The target is RNA pyrophosphohydrolase from Burkholderiaceae.

Target sequence: MAWIANNRKGTNSSGVKVSLHVDNESYICRLRKKVGRDLILSPSVAAVIHDHEGKLLLQEKSSGEAWSLPAGGIELGESPQEAIFREVMEETGYAIRIHGILGVFGGRRFRYTYPGGDHVEYVVTLFQCKIIGGSGIPSDSETKSTQYFGRHEMPELALPYPKDDLFRPF

Starting minibinder sequence: MPKFRRSDGELLSPDEIFLAHRDKLKARGVDPSAASGDPEERRRHRRRLIRVLARILAAELEAQ

Computed backbone of the complex, before any changes:
Amino acid sequence: MAWIANNRKGTNSSGVKVSLHVDNESYICRLRKKVGRDLILSPSVAAVIHDHEGKLLLQEKSSGEAWSLPAGGIELGESPQEAIFREVMEETGYAIRIHGILGVFGGRRFRYTYPGGDHVEYVVTLFQCKIIGGSGIPSDSETKSTQYFGRHEMPELALPYPKDDLFRPF
Amino acid sequence: MPKFRRSDGELLSPDEIFLAHRDKLKARGVDPSAASGDPEERRRHRRRLIRVLARILAAELEAQ
Repeated sequence: MAWIANNRKGTNSSGVKVSLHVDNESYICRLRKKVGRDLILSPSVAAVIHDHEGKLLLQEKSSGEAWSLPAGGIELGESPQEAIFREVMEETGYAIRIHGILGVFGGRRFRYTYPGGDHVEYVVTLFQCKIIGGSGIPSDSETKSTQYFGRHEMPELALPYPKDDLFRPF
Repeated sequence: MPKFRRSDGELLSPDEIFLAHRDKLKARGVDPSAASGDPEERRRHRRRLIRVLARILAAELEAQ
């Protein structure tokens, strides 16, 4: 099991081996079938959700024990707001309300190379969100748990979001 | 008016949220009450419910 988790790790722009999940039915997977491994831009969304103590919600995906924000690619025909609602609901089982955009991130530091050699440069709209409903049980079958982390408890993330944006003061 | 909580203050589950928005979902061609025995059809149906609900909520936010 451990070697399978390492085989799923890709490499971020700093050379760090980390895991990022991709849905096989996603637009980006279909695009890959046409363009191969070349570097592409991926329009994406991610959610910052805090508990009452200001800790950040992260999720655990698949057999790699990497923690990540609730996040994913924008599908054809979706607005970013539709995409972030869908991704959070699918990945965490929560319904959310958007309270603002914390930032839009991209460029060379937001590049990632998947284990199979697929090169991507993410353009991520980072939303500040609040839970308004839902069970916290993911609807995707990938066996995910969620946990809240304090600023000083943060695990390594695949993309280099500034911690100030993940823990924006008031 | 979107509903995300019961009268006792508890958060609605995703299925309860879908049912609470049933008329708007049905108006857009997806019925949260539809039964399916096939697990894969249930997953596809749930993904469709989520997408349509996201559009409903996004449209209501823009109207405010």

All structures and outcomes here came from comparing computed predictions, and none was measured.

## Design 1: I50K

The starting binder was the first parent, the design each substitution had to beat. Its I50, in helix 2, lay against target R86, M89 and E90. There was reason to expect that I50K made binding much weaker. The variant could not be placed reliably on the target, perhaps because lysine brought a charge into a spot suited to nonpolar packing.

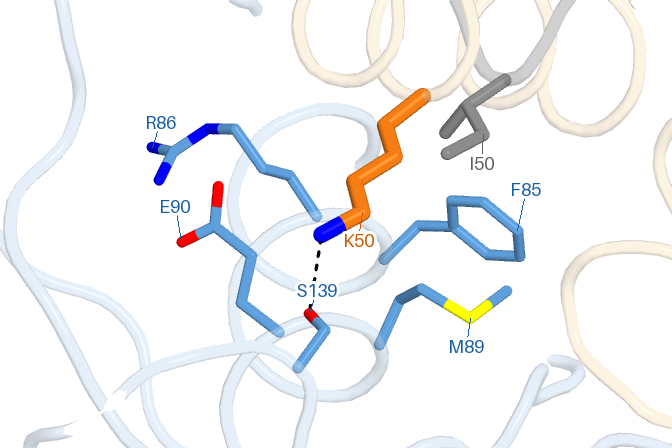
Binder I50K, with the old side chain in gray, the new in orange, and target F85, R86, M89, E90 and S139 in blue. Each close-up shows one of several predicted models, with close polar atoms joined by dashes; the text goes by what most predictions agree on, which may be fewer bonds.

## Design 2: L12H

Binder loop residue L12 made a backbone-to-backbone hydrogen bond with target G134. Set against the parent, L12H was inferior in predicted binding. No dependable complex emerged. Histidine can form the same backbone bond, so that contact did not explain the loss.

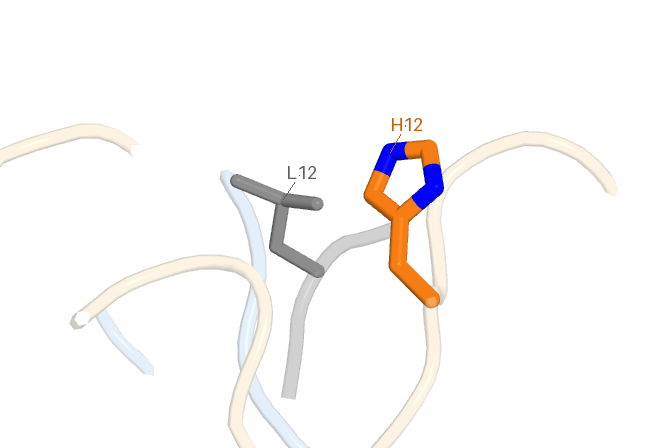
Binder L12H, with no target residue near enough to draw.

## Design 3: L12Y

L12Y put a larger aromatic ring at the loop position whose backbone paired with target G134. The predicted effect on binding was unfavorable. The binder's placement was again uncertain; leucine may have helped shape the loop in a way neither ring could.

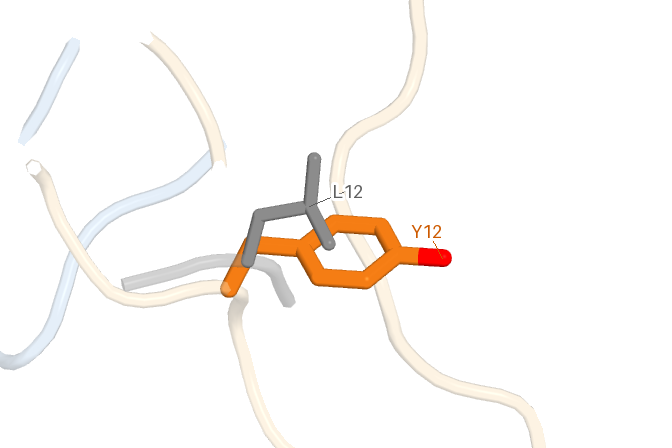
Binder L12Y, with no target residue within drawing range.

## Design 4: I17N

I17, in the binder's helix 1, rested on target G133. The I17N variant was expected to bind far more weakly than the parent. It had no trustworthy bound arrangement. A shorter, polar side chain probably could not fill the space that isoleucine occupied.

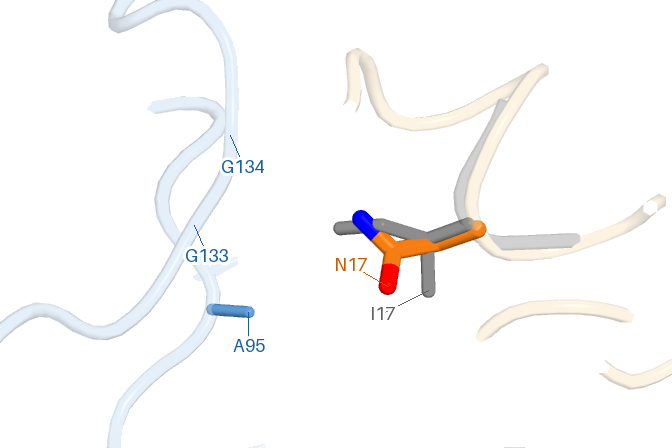
Binder I17N, laid onto the parent's pose, beside target A95, G133 and G134.

## Design 5: L11F

Binder loop residue L11 touched target G133. Carrying L11F, the binder far outperformed the parent in predicted binding. F11 kept G133 and extended across target I131 and I132, suggesting that a broad ring covered this hydrophobic strand better than leucine did. This design became the parent.

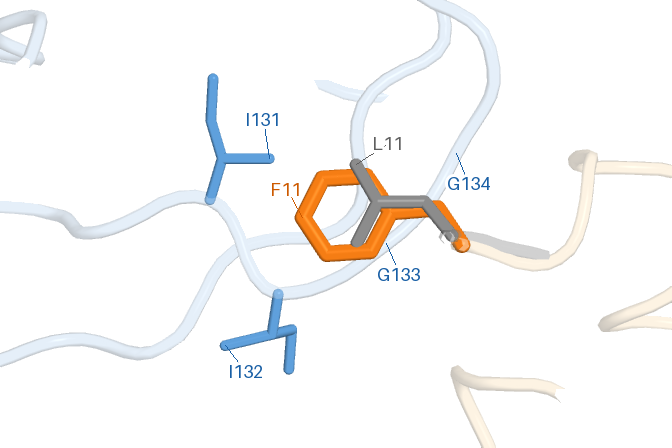
Binder L11F beside target I131, I132, G133 and G134.

## Design 6: A58V

A58, in the binder's helix 2, sat against target E82. The A58V complex was modelled as binding more tightly than the parent. V58 reached target Q81 and F85 as well, its added methyl groups probably filling spare room. Further along, binder L61 met target I132, and binder Q64 hydrogen-bonded to target R97. A58V joined L11F in the parent.

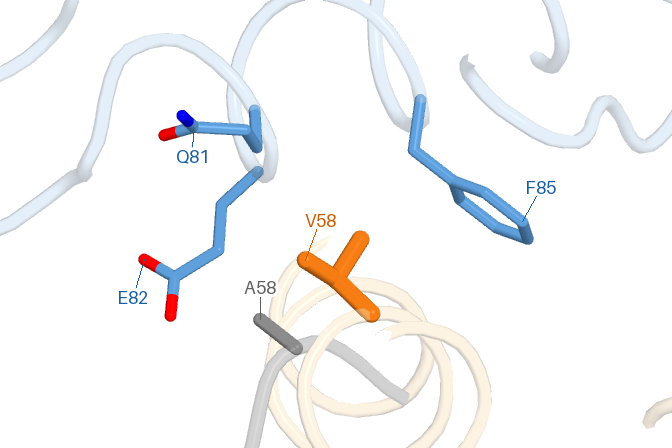
Binder A58V beside target Q81, E82 and F85.

## Design 7: L12Q

Binder L12 still held target G134 through its backbone. There were grounds to expect weaker binding with L12Q. The backbone bond survived, but binder V58, L61 and Q64 lost their respective contacts with target F85, I132 and R97. Glutamine, histidine and tyrosine are all more polar than leucine, so an aliphatic side chain here may have supported the binder's own shape.

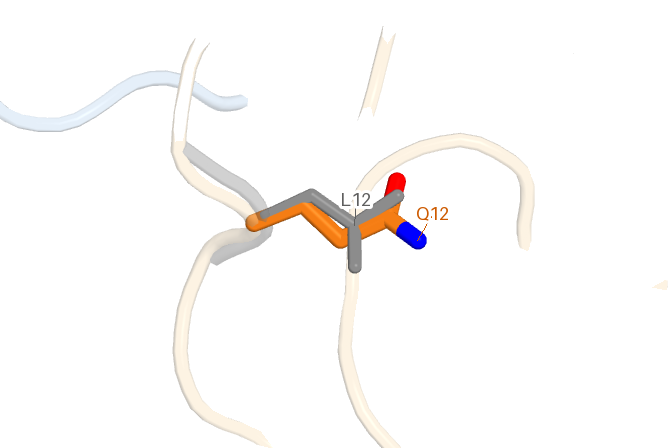
Binder L12Q, with no target residue close enough to show.

## Design 8: F4K

Binder loop residue F4 lay on target A95 and I132. Compared with the parent, F4K was far inferior in computed binding. The prediction gave no convincing placement. A flexible, charged lysine was probably a poor replacement for a ring covering nonpolar side chains.

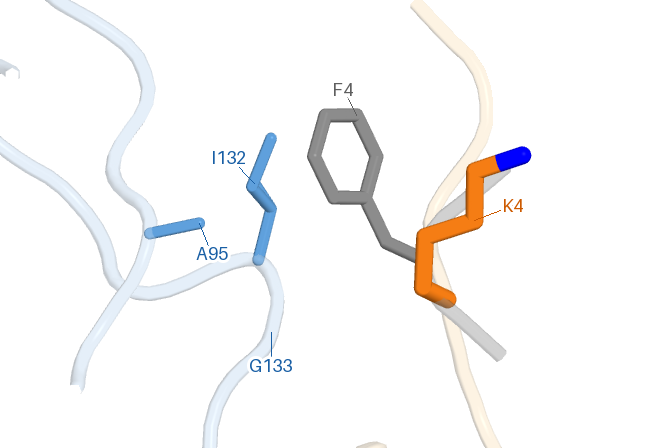
Binder F4K beside target A95, I132 and G133.

## Design 9: A54Y

A54, in the binder's helix 2, nestled against target E82 and F85. A54Y was predicted to be unfavorable for binding. Tyrosine added target Q81 and I98, and gains elsewhere included a salt bridge from binder R43 to target D23. However, binder P14 left target S135, binder I50 left target E90, and binder R51 lost its hydrogen bond to the backbone of target L76. The ring seemingly shifted the interface, costing more than its new contacts repaid.

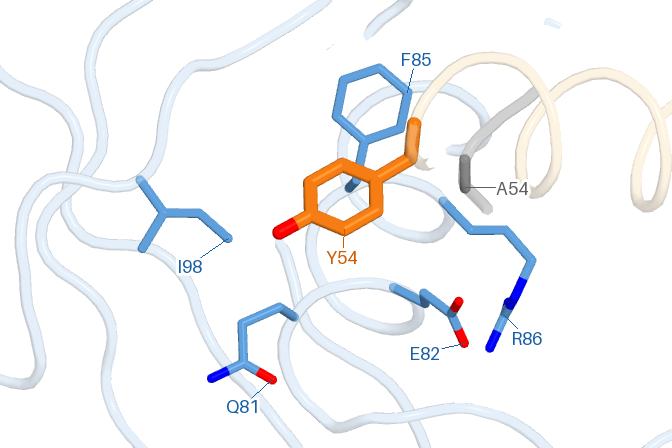
Binder A54Y beside target Q81, E82, F85, R86 and I98.

## Design 10: A54I

A54I placed a branched side chain where alanine met target E82 and F85. Much weaker binding than the parent's was expected, and no reliable complex formed in the model. Size alone could not be the reason, since tyrosine fared less badly. Isoleucine branches right beside the backbone, where room may have been scarcest.

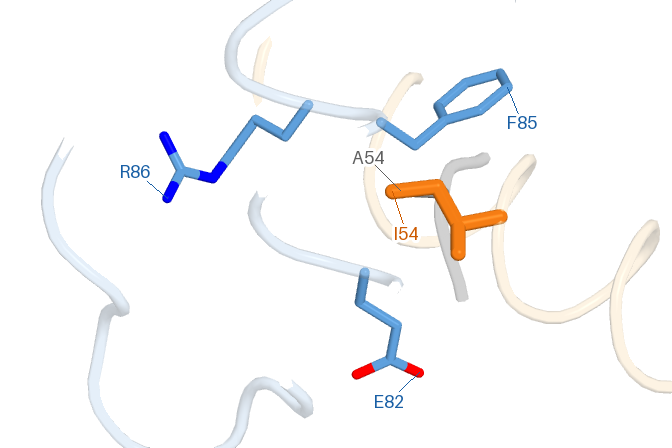
Binder A54I beside target E82, F85 and R86.

## Design 11: A54P

A54P offered a compact ring at the same spot against target E82 and F85. This binder underperformed the parent in modelled binding. P54 kept both contacts and binder E62 reached target Q81, but binder R51 and Q64 lost their hydrogen bonds to target L76 and R97. Proline lacks the backbone NH that a helix uses, so it may have distorted helix 2.

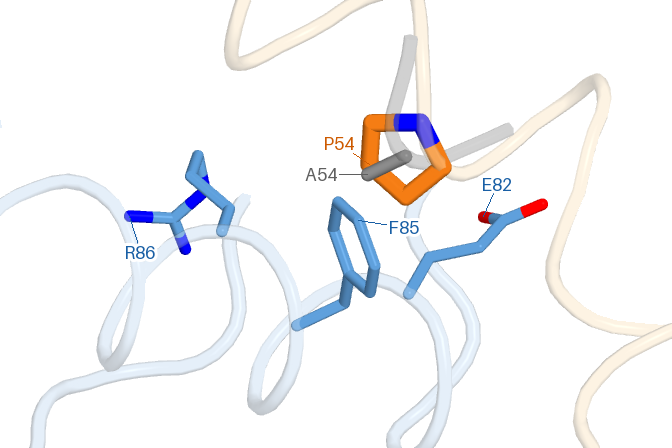
Binder A54P beside target E82, F85 and R86.

## Design 12: L61V

L61, late in the binder's helix 2, leaned on target I132. The L61V complex was predicted to bind about as tightly as the parent. V61 only grazed target R97, while binder V58 lost target F85 and binder Q64 lost its bond to R97. These contacts therefore seemed dispensable, a warning against blaming them alone for other losses. The parent kept leucine.

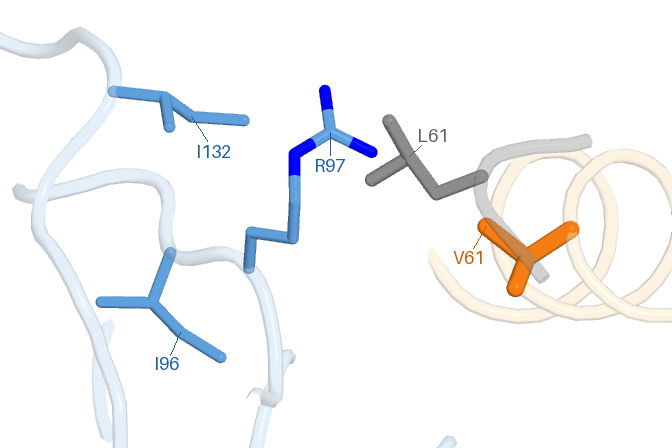
Binder L61V beside target I96, R97 and I132.

## Design 13: I17V

In this parent, binder I17 only brushed target M89, A95, G133 and G134. There was reason to expect that I17V weakened binding greatly. Its position on the target was uncertain, and such light contacts did not explain so large a loss. With asparagine also faring badly, isoleucine's full length may have been needed to brace neighbouring binder residues.

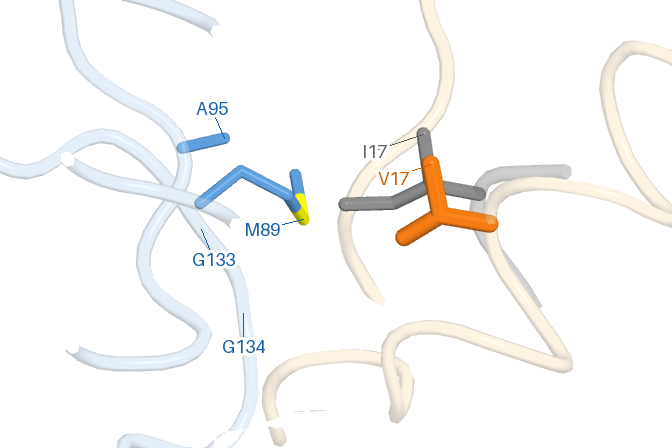
Binder I17V beside target M89, A95, G133 and G134.

## Design 14: L57F

L57, in the binder's helix 2, pressed on target F85. Set beside the parent, L57F was inferior in predicted binding. F57 added target R97 and I132, and binder F4 reached F85, but binder V58, L61 and Q64 lost their holds on F85, I132 and R97, respectively. The ring may have crowded an already well-filled region.

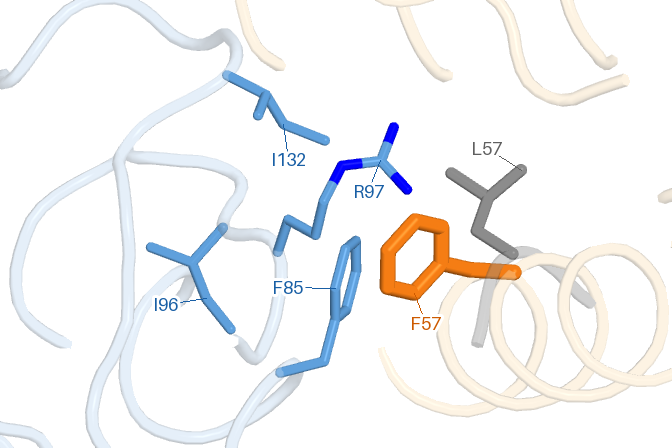
Binder L57F beside target F85, I96, R97 and I132.

## Design 15: F11P

Binder F11 spanned target I131, I132 and G133. The computed effect of F11P was strongly unfavorable. Proline touched only G133, and binder P14, V58 and L61 also shed contacts. Like leucine before it, proline left I131 and I132 out of reach, which supported the idea that covering them mattered.

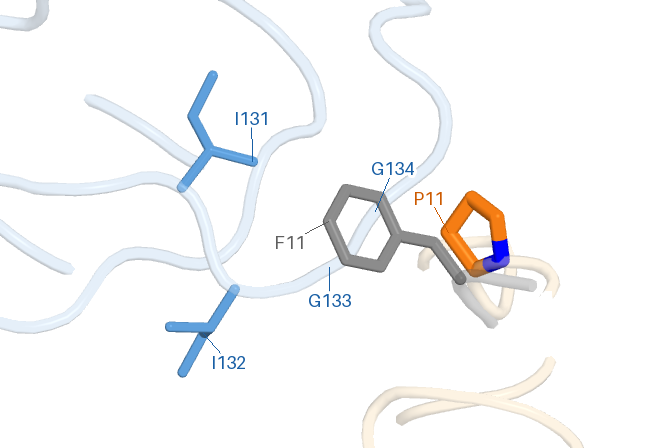
Binder F11P beside target I131, I132, G133 and G134.

## Design 16: R43H

R43, in the binder's helix 2, formed a salt bridge with target E25. The R43H variant was expected to bind on par with the parent. H43 gave up the bridge and just skimmed target D140. The bridge probably contributed little, as is common where water competes for charges. R43 was retained.

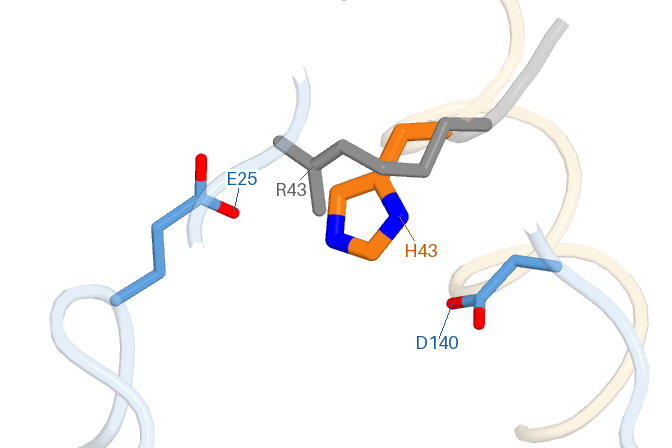
Binder R43H beside target E25 and D140.

## Design 17: E40G

E40, early in the binder's helix 2, sat near the similarly negative target E25. With E40G, the binder roughly matched the parent in predicted binding. G40 made no lasting target contact, and binder L53 lost target F85. Either the repulsion was mild, or glycine's poor fit in a helix may have offset the relief. The substitution was not carried forward.

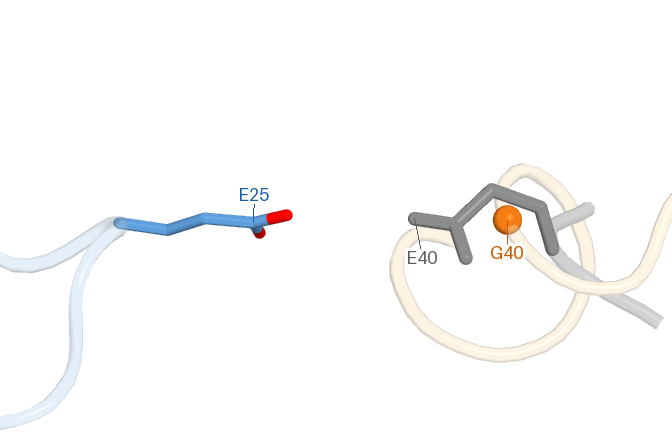
Binder E40G beside target E25.

## Design 18: P14V

P14, in the binder's helix 1, contacted target M89, G93, G134 and S135. The P14V complex was modelled as binding more tightly than the parent. V14 kept only M89 and G93, and binder L53 lost target F85, so the contacts did not explain the gain. Valine may have fitted more snugly or eased a backbone constraint. P14V was kept.

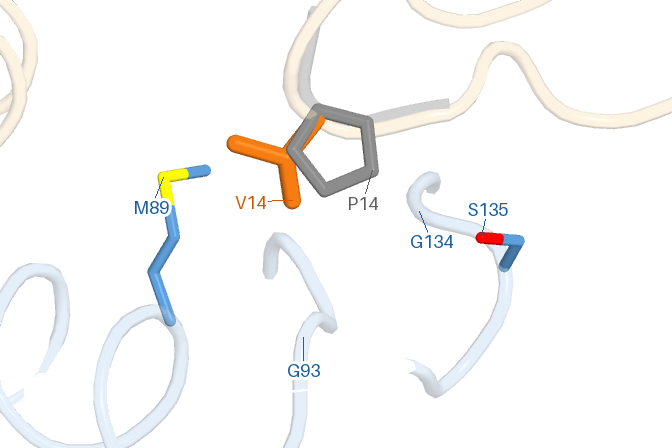
Binder P14V beside target M89, G93, G134 and S135.

## The overall best design

The best design combined L11F, P14V and A58V. Its predicted binding was far better than the starting binder's, and its interface was modelled with confidence.

Final sequence: MPKFRRSDGEFLSVDEIFLAHRDKLKARGVDPSAASGDPEERRRHRRRLIRVLARILVAELEAQ

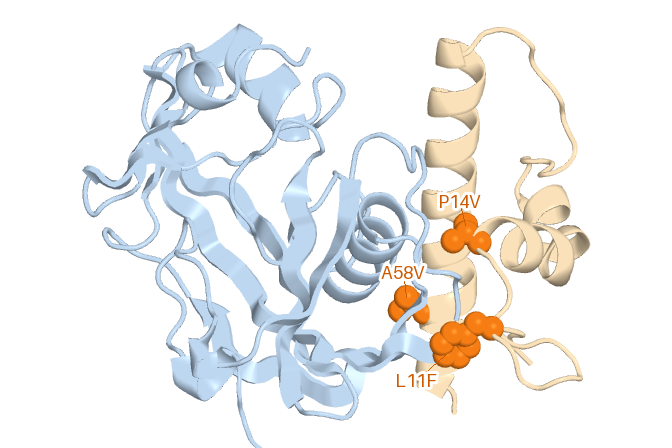
The whole final complex, with the target in pale blue, the binder in pale orange, and the side chains changed by L11F, P14V and A58V as orange spheres.

## What the predictions favored

The predictions favored closely fitted nonpolar side chains on two target surfaces. Around the target's I131–G133 strand, that meant aromatic rings at binder positions 4 and 11, supported by isoleucine at 17, valine at 14, and leucine at 12 with its backbone bonded to target G134. Along the target's Q81–E90 helix, it meant isoleucine at binder position 50, a small alanine at 54, leucine at 57 and valine at 58.

Binder R51 and R55 added hydrogen bonds to the backbone of target L76 and G77, and R55 a salt bridge to target E82, though neither arginine was varied. Binder positions 40, 43 and 61 tolerated the substitutions tried.

In the binder, the predictions argued against lysine at 4 or 50, more polar residues at 12, shorter ones at 17, added bulk at 54 or 57, and proline at 11 or 54. Extra size seemed to help only where the target had room for it.